Mutating an antibody against the endonuclease VapC

An arginine stands out from a helical surface of VapC, an archaeal tRNA(fMet)-specific endonuclease, amid a mix of charged and hydrophobic side chains. This surface is the target, and the binder is an antibody Fv. All structures and binding changes here are computed predictions, unconfirmed by measurement.

Target sequence: MIRMVEVLVDTSFIIAMANIPIKGMDRLEVKLGRVEFLIPDVVVKELERIAIDAGVKRAREARAALQLIYDARFRSKARMIDITKVSDTEGKSAKEGKVGSKVDDLIVGYAESAGCYVATLDREMIRRLRGRCAGIITLQDDTLTIA

Starting design: VH: EVQLQESGPSLVKPSQTLSLTCSVTGDSVADNLWSWIRKFPGNKLEYMGYIDDDDDRLYHPSLKSRISITRDTSKNQYYLQLNSVTTEDTATYYCARFNLEYWGQGTSVTVSS VL: DIVLTQSPATLSVTPGDSVSLSCRASQSVVIFLHWYQQKSHESPRLLIKYTSSLESGIPSRFSGSGSGTDFTLSINSVETEDFGMYFCQQDLSQLSTFGGGTKLEIK

Numbering runs sequentially along each chain, without an antibody scheme. That arginine, target R63, initially meets light-chain F32, Y50, D91 and L92. Each candidate is built on the running best and compared with it, beginning with the starting design.

1. Problem: Is predicted binding lower or higher after heavy-chain R57→T? Solution: Neither; it is essentially the same. Neither side chain at this CDR-H2 position steadily touches the target, and the starting design stays.

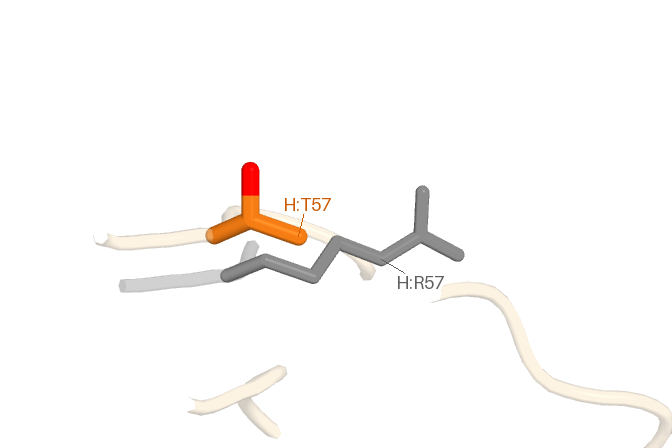
Heavy-chain R57→T is shown with the old side chain gray and the new one orange; target residues, otherwise blue, are too distant to appear. Dashes in these pictures mark polar contacts in a single prediction; some don't hold up in repeat predictions, and the text doesn't count them.

2. Problem: Does heavy-chain L58→F outperform the running best? Solution: Yes, it is predicted to, and it is carried forward. Neither residue makes steady target contact from this CDR-H2 position. Elsewhere, light-chain Q94 replaces heavy-chain F98 against target R60, and light-chain Y50 loses its hydrogen bond to target R63. These shifts do not clearly explain the gain.

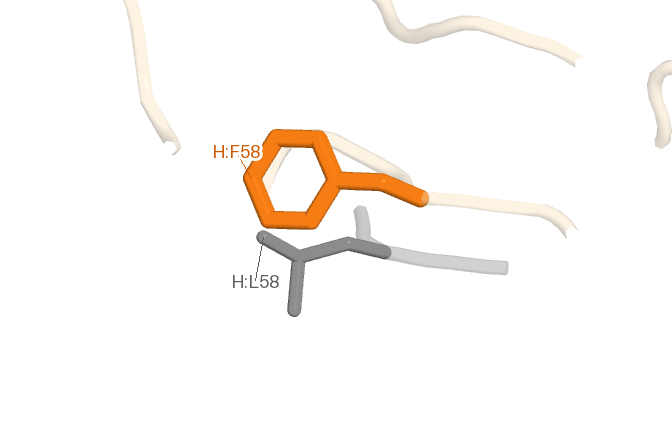
Heavy-chain L58→F appears with no target residue in range.

3. Problem: Would you keep or drop heavy-chain D54→Y with light-chain V30→D and Q94→R? Solution: Drop it; predicted binding suffers greatly. The pose shifts, bringing heavy-chain Y54 against target R49 and moving light-chain position 94 from target R60 to I52. In CDR-L1, the aspartate loses valine's packing against target E48 and Y70. Repulsion from E48 may contribute, but no mutation is isolated.

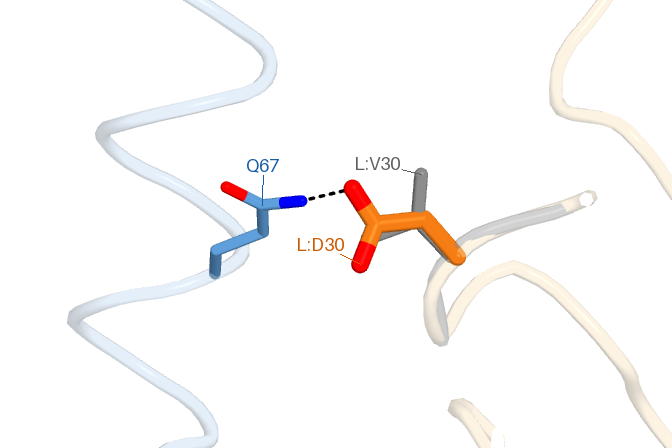
Light-chain V30→D is shown near target Q67, with the old binder overlaid on the new pose.

4. Problem: Does heavy-chain L33→E with light-chain S93→A and S96→Q reduce affinity? Solution: No, predicted affinity rises, making this the running best. The CDR-H1 glutamate keeps leucine's contact with target V56 and adds a salt bridge to R60, while both new CDR-L3 residues only graze the target. Heavy-chain D52 and D54 engage target K57, and heavy-chain F98 returns to target R60 as heavy-chain Y50 and light-chain Q94 loosen from it. Charge pairing plausibly helps, though this candidate alone cannot assign credit.

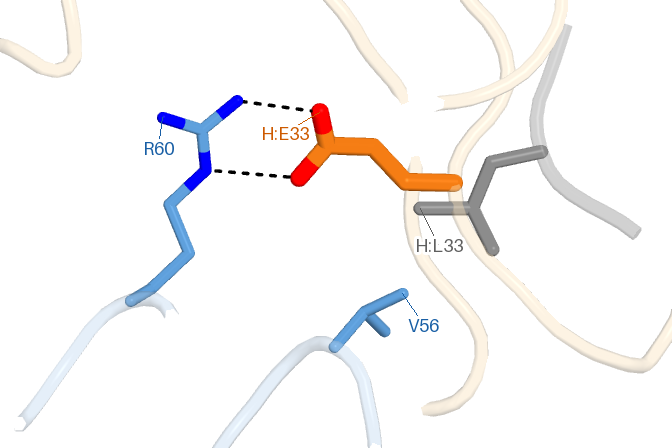
Heavy-chain L33→E is shown beside target V56 and R60.

5. Problem: Say we introduce light-chain L92→D. Gain, loss or no real change? Solution: A large predicted loss. The CDR-L3 leucine nestles against target R63, L66 and Q67, whereas the aspartate variant cannot be placed reliably. This spot seems to need nonpolar bulk despite the nearby arginine, and leucine stays.

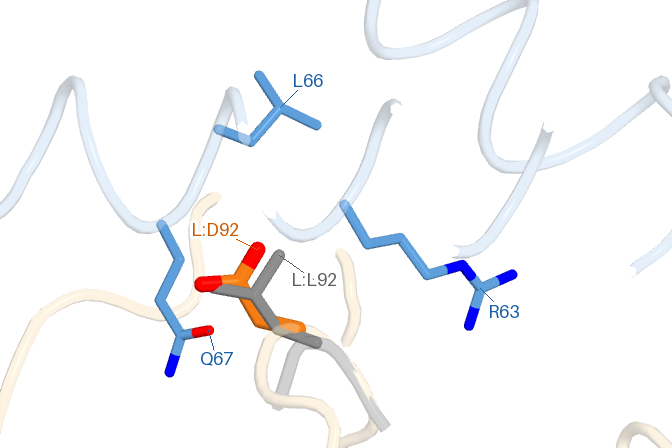
Light-chain L92→D is overlaid on the earlier pose beside target R63, L66 and Q67.

6. Problem: Could heavy-chain N32→Y with light-chain I31→K and D91→I boost binding? Solution: No, predicted binding falls, and the candidate is dropped. Heavy-chain position 32 only brushes target V56 either way. The CDR-L1 lysine gains a salt bridge to target E48, but the CDR-L3 isoleucine loses the one to target R63, retaining the backbone hydrogen bond. The lost pairing may matter more than the new one.

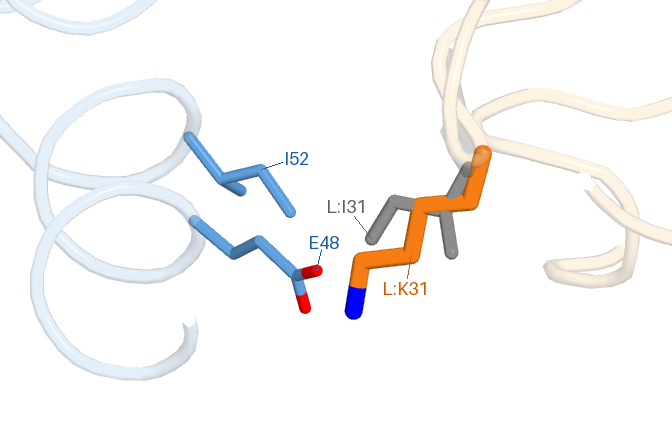
Light-chain I31→K is shown with target E48 and I52.

7. Problem: Is binding lower or higher after light-chain T51→A? Solution: Neither, by prediction. This CDR-L2 position lacks steady target contact before and after, so the running best stands.

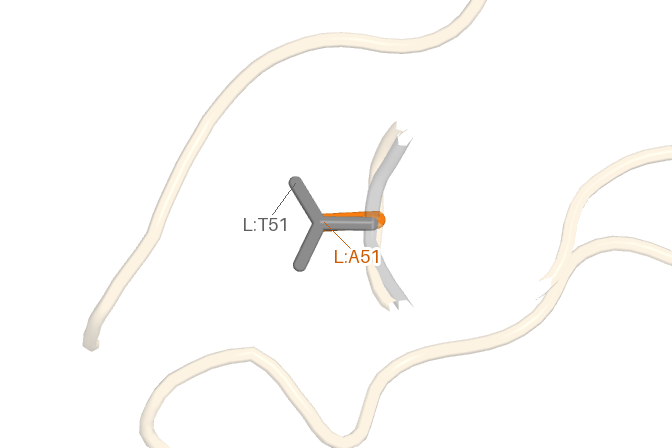
Light-chain T51→A has no target residue near enough to draw.

8. Problem: Does light-chain I31→K alone outperform the running best? Solution: No, they are predicted to perform alike, and isoleucine stays. It only skims target E48 and I52, whereas lysine rests against E48 and forms a salt bridge. The cost of stripping water from both charges may cancel their attraction.

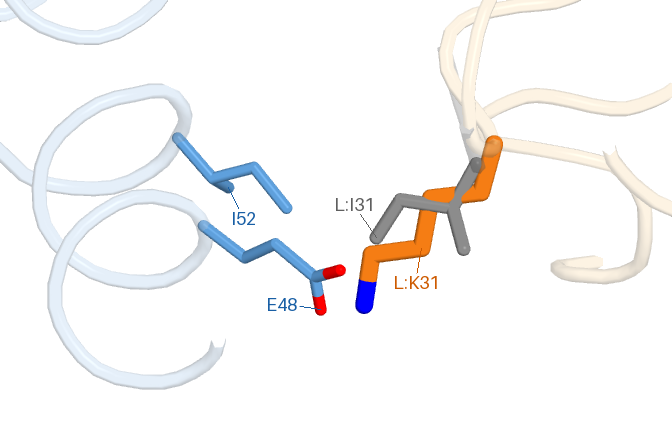
Light-chain I31→K appears beside target E48 and I52.

9. Problem: Would you keep or drop light-chain E55→L? Solution: Either way; predicted binding hardly shifts. Neither the acid nor the leucine holds a target contact from this part of CDR-L2, and the mutation is not carried forward.

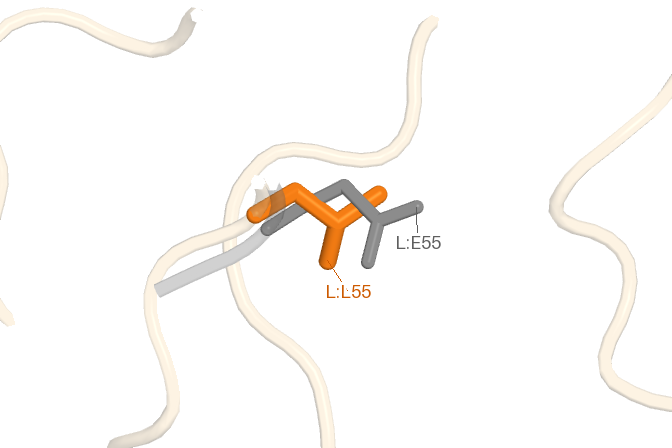
Light-chain E55→L is shown with no target residue nearby.

10. Problem: Do light-chain I31→K, D91→I and Q94→E together reduce affinity? Solution: Yes, predicted affinity falls, so they are discarded. Light-chain position 94 still only grazes target R60. As in candidate 6, a salt bridge to target E48 appears, the one to R63 disappears, and heavy-chain F98 leaves target R60. Since the lysine alone is neutral, suspicion falls on losing light-chain D91, though that mutation is not isolated.

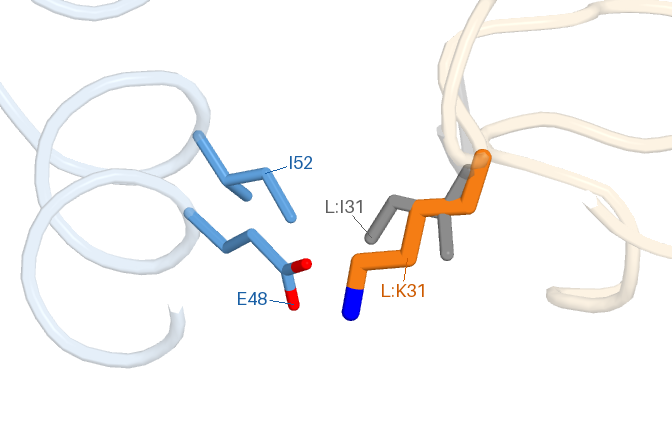
Light-chain I31→K is drawn with target E48 and I52.

11. Problem: Say we introduce heavy-chain Y50→K. Gain, loss or no real change? Solution: A predicted loss, so tyrosine stays. This CDR-H2 residue lightly touches target R60, and lysine puts a positive charge beside that arginine. Heavy-chain F98 also loses its packing against target V56 and R60. Repulsion and disturbed packing may both contribute.

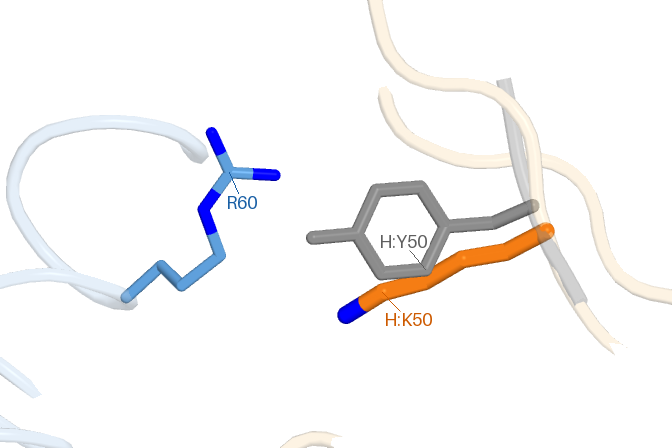
Heavy-chain Y50→K is shown beside target R60.

12. Problem: Could heavy-chain F98→G with light-chain Y50→I and D91→L boost binding? Solution: No, modelled binding falls sharply, and none is kept. Glycine removes the CDR-H3 ring that lies against target V56, R60 and R63, and leucine forfeits the salt bridge to R63. The CDR-L2 isoleucine preserves contact with target I52. Losing both the ring and the charge probably hurts, in unknown shares.

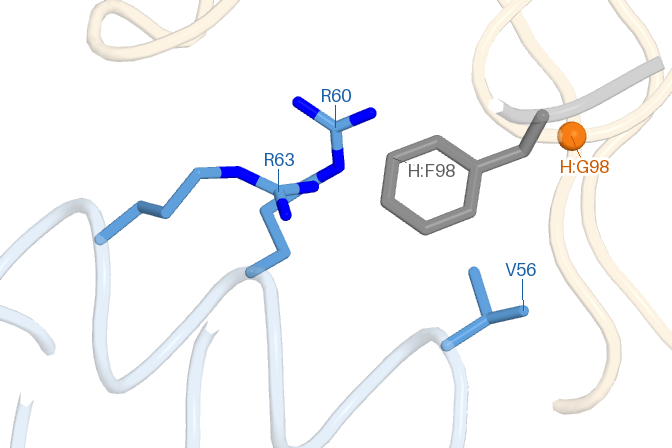
Heavy-chain F98→G is shown with target V56, R60 and R63.

13. Problem: Is binding lower or higher after heavy-chain A30→T? Solution: Neither; computed binding is about the same. Neither residue steadily reaches the target from this CDR-H1 position, and alanine remains.

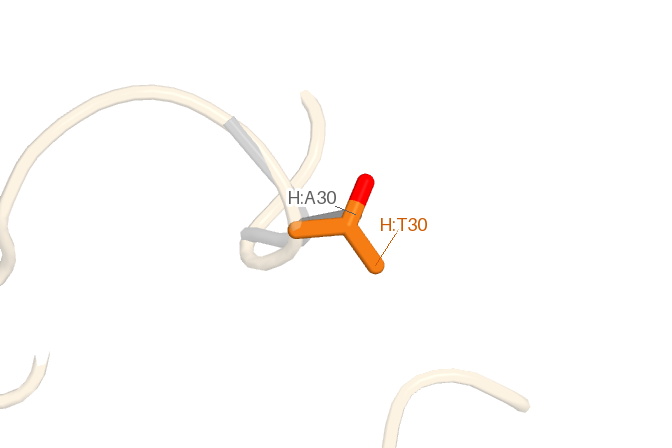
Heavy-chain A30→T appears without any neighbouring target residue.

14. Problem: Does heavy-chain F98→Y outperform the running best? Solution: No, their predicted binding is alike, so phenylalanine stays. Tyrosine still lies against target V56 but trades packing against R60 and R63 for a hydrogen bond to R63, apparently an even exchange.

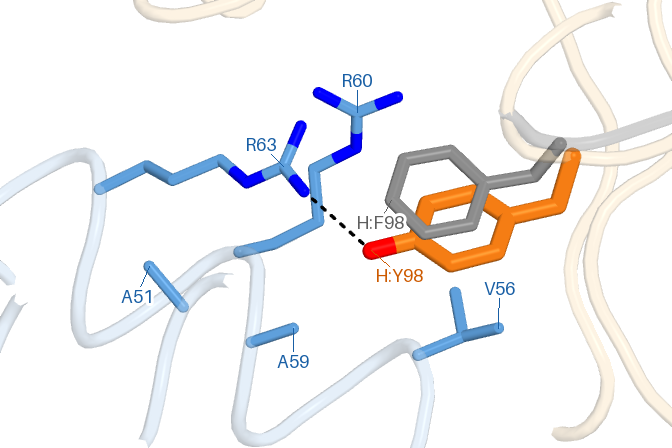
Heavy-chain F98→Y is shown among target A51, V56, A59, R60 and R63.

15. Problem: Would you keep or drop heavy-chain Y50→R and F98→W with light-chain Y50→R? Solution: Either way; predicted binding stays level, and the running best stands. Tryptophan extends the ring's contacts to target A59, and the light-chain arginine retains contact with target I52. The heavy-chain arginine presses against target R60 despite their like charges, while heavy-chain D52 and D54 lose contacts with target K57. Added packing may offset these costs, unlike in candidate 11.

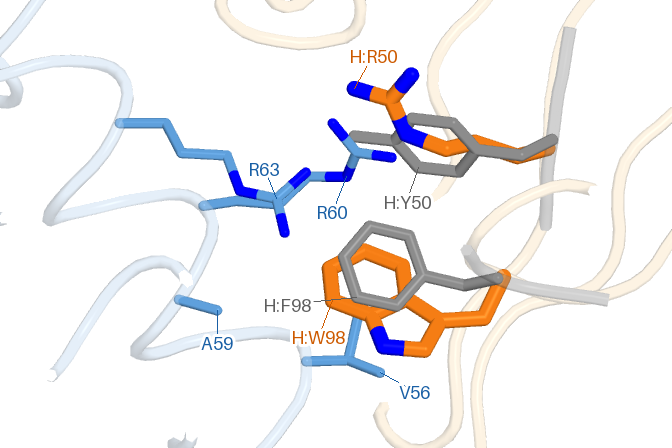
Heavy-chain F98→W and Y50→R are shown with target V56, A59, R60 and R63.

16. Problem: Does heavy-chain E33→L reduce affinity? Solution: Yes, predicted affinity drops, so glutamate stays. Leucine still touches target V56 but cannot form the salt bridge to R60. Contacts from heavy-chain D52 and D54 to target K57, and from heavy-chain F98 to target R60, also go. This reversal isolates the glutamate as a contributor to candidate 4's gain.

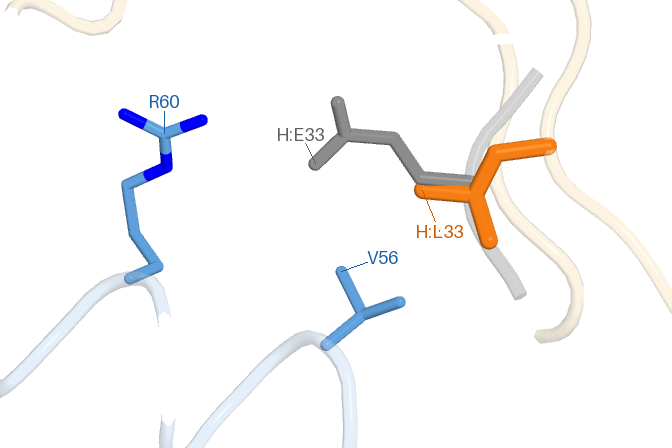
Heavy-chain E33→L is shown beside target V56 and R60.

17. Problem: Say we combine heavy-chain Y50→F with light-chain Y50→N and L92→A. Gain, loss or no real change? Solution: A large predicted loss, and the candidate is dropped. Phenylalanine settles against target R60, but asparagine scarcely reaches target I52. Alanine leaves only glancing contacts where leucine fits against target R63, L66 and Q67. This echoes candidate 5, although the other mutations may share responsibility.

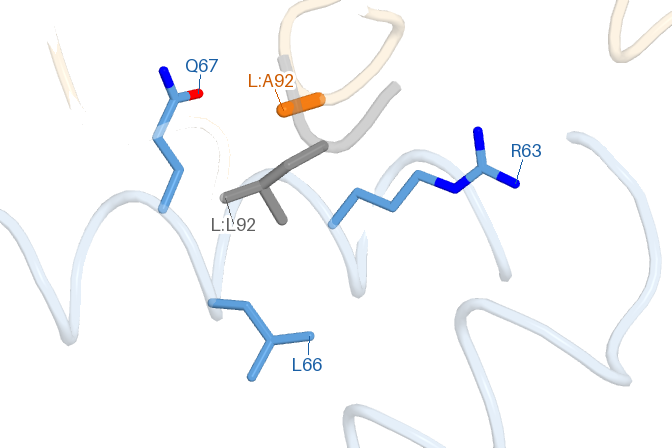
Light-chain L92→A is shown with target R63, L66 and Q67.

The overall best is candidate 4, carrying heavy-chain L33→E and L58→F with light-chain S93→A and S96→Q. It is predicted to bind far better than the starting design, through a confidently modelled interface.

Final design: VH: EVQLQESGPSLVKPSQTLSLTCSVTGDSVADNEWSWIRKFPGNKLEYMGYIDDDDDRFYHPSLKSRISITRDTSKNQYYLQLNSVTTEDTATYYCARFNLEYWGQGTSVTVSS VL: DIVLTQSPATLSVTPGDSVSLSCRASQSVVIFLHWYQQKSHESPRLLIKYTSSLESGIPSRFSGSGSGTDFTLSINSVETEDFGMYFCQQDLAQLQTFGGGTKLEIK

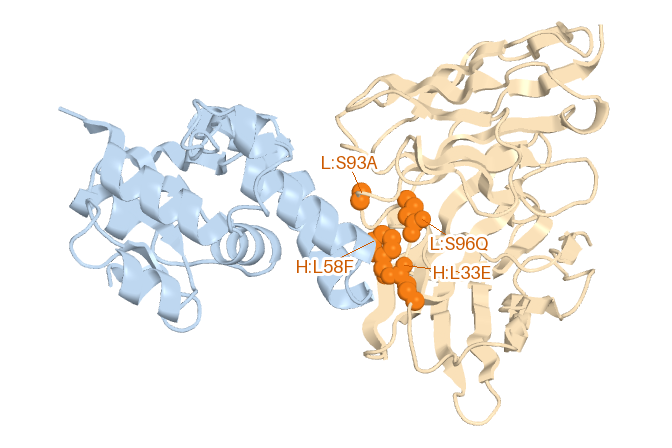
The final complex shows the target in pale blue and the binder in pale orange, with mutated side chains as orange spheres.

The predictions favor acids facing the target's basic residues: heavy-chain E33 at target R60, heavy-chain D52, D54 and D56 around target K57, and probably light-chain D91 at target R63. They also favor hydrophobic packing, with leucine at light-chain 92 and an aromatic ring at heavy-chain 98. Light-chain V30, F32 and Y50 cover the patch around target I52, L66 and Y70, and heavy-chain F58 helps without steady contact. The predictions argue against an acid at light-chain 92 or an uncompensated positive charge beside target R60. Less certainly, because these mutations come in combinations, they disfavor shrinking light-chain L92 or heavy-chain F98 and removing the charge of light-chain D91.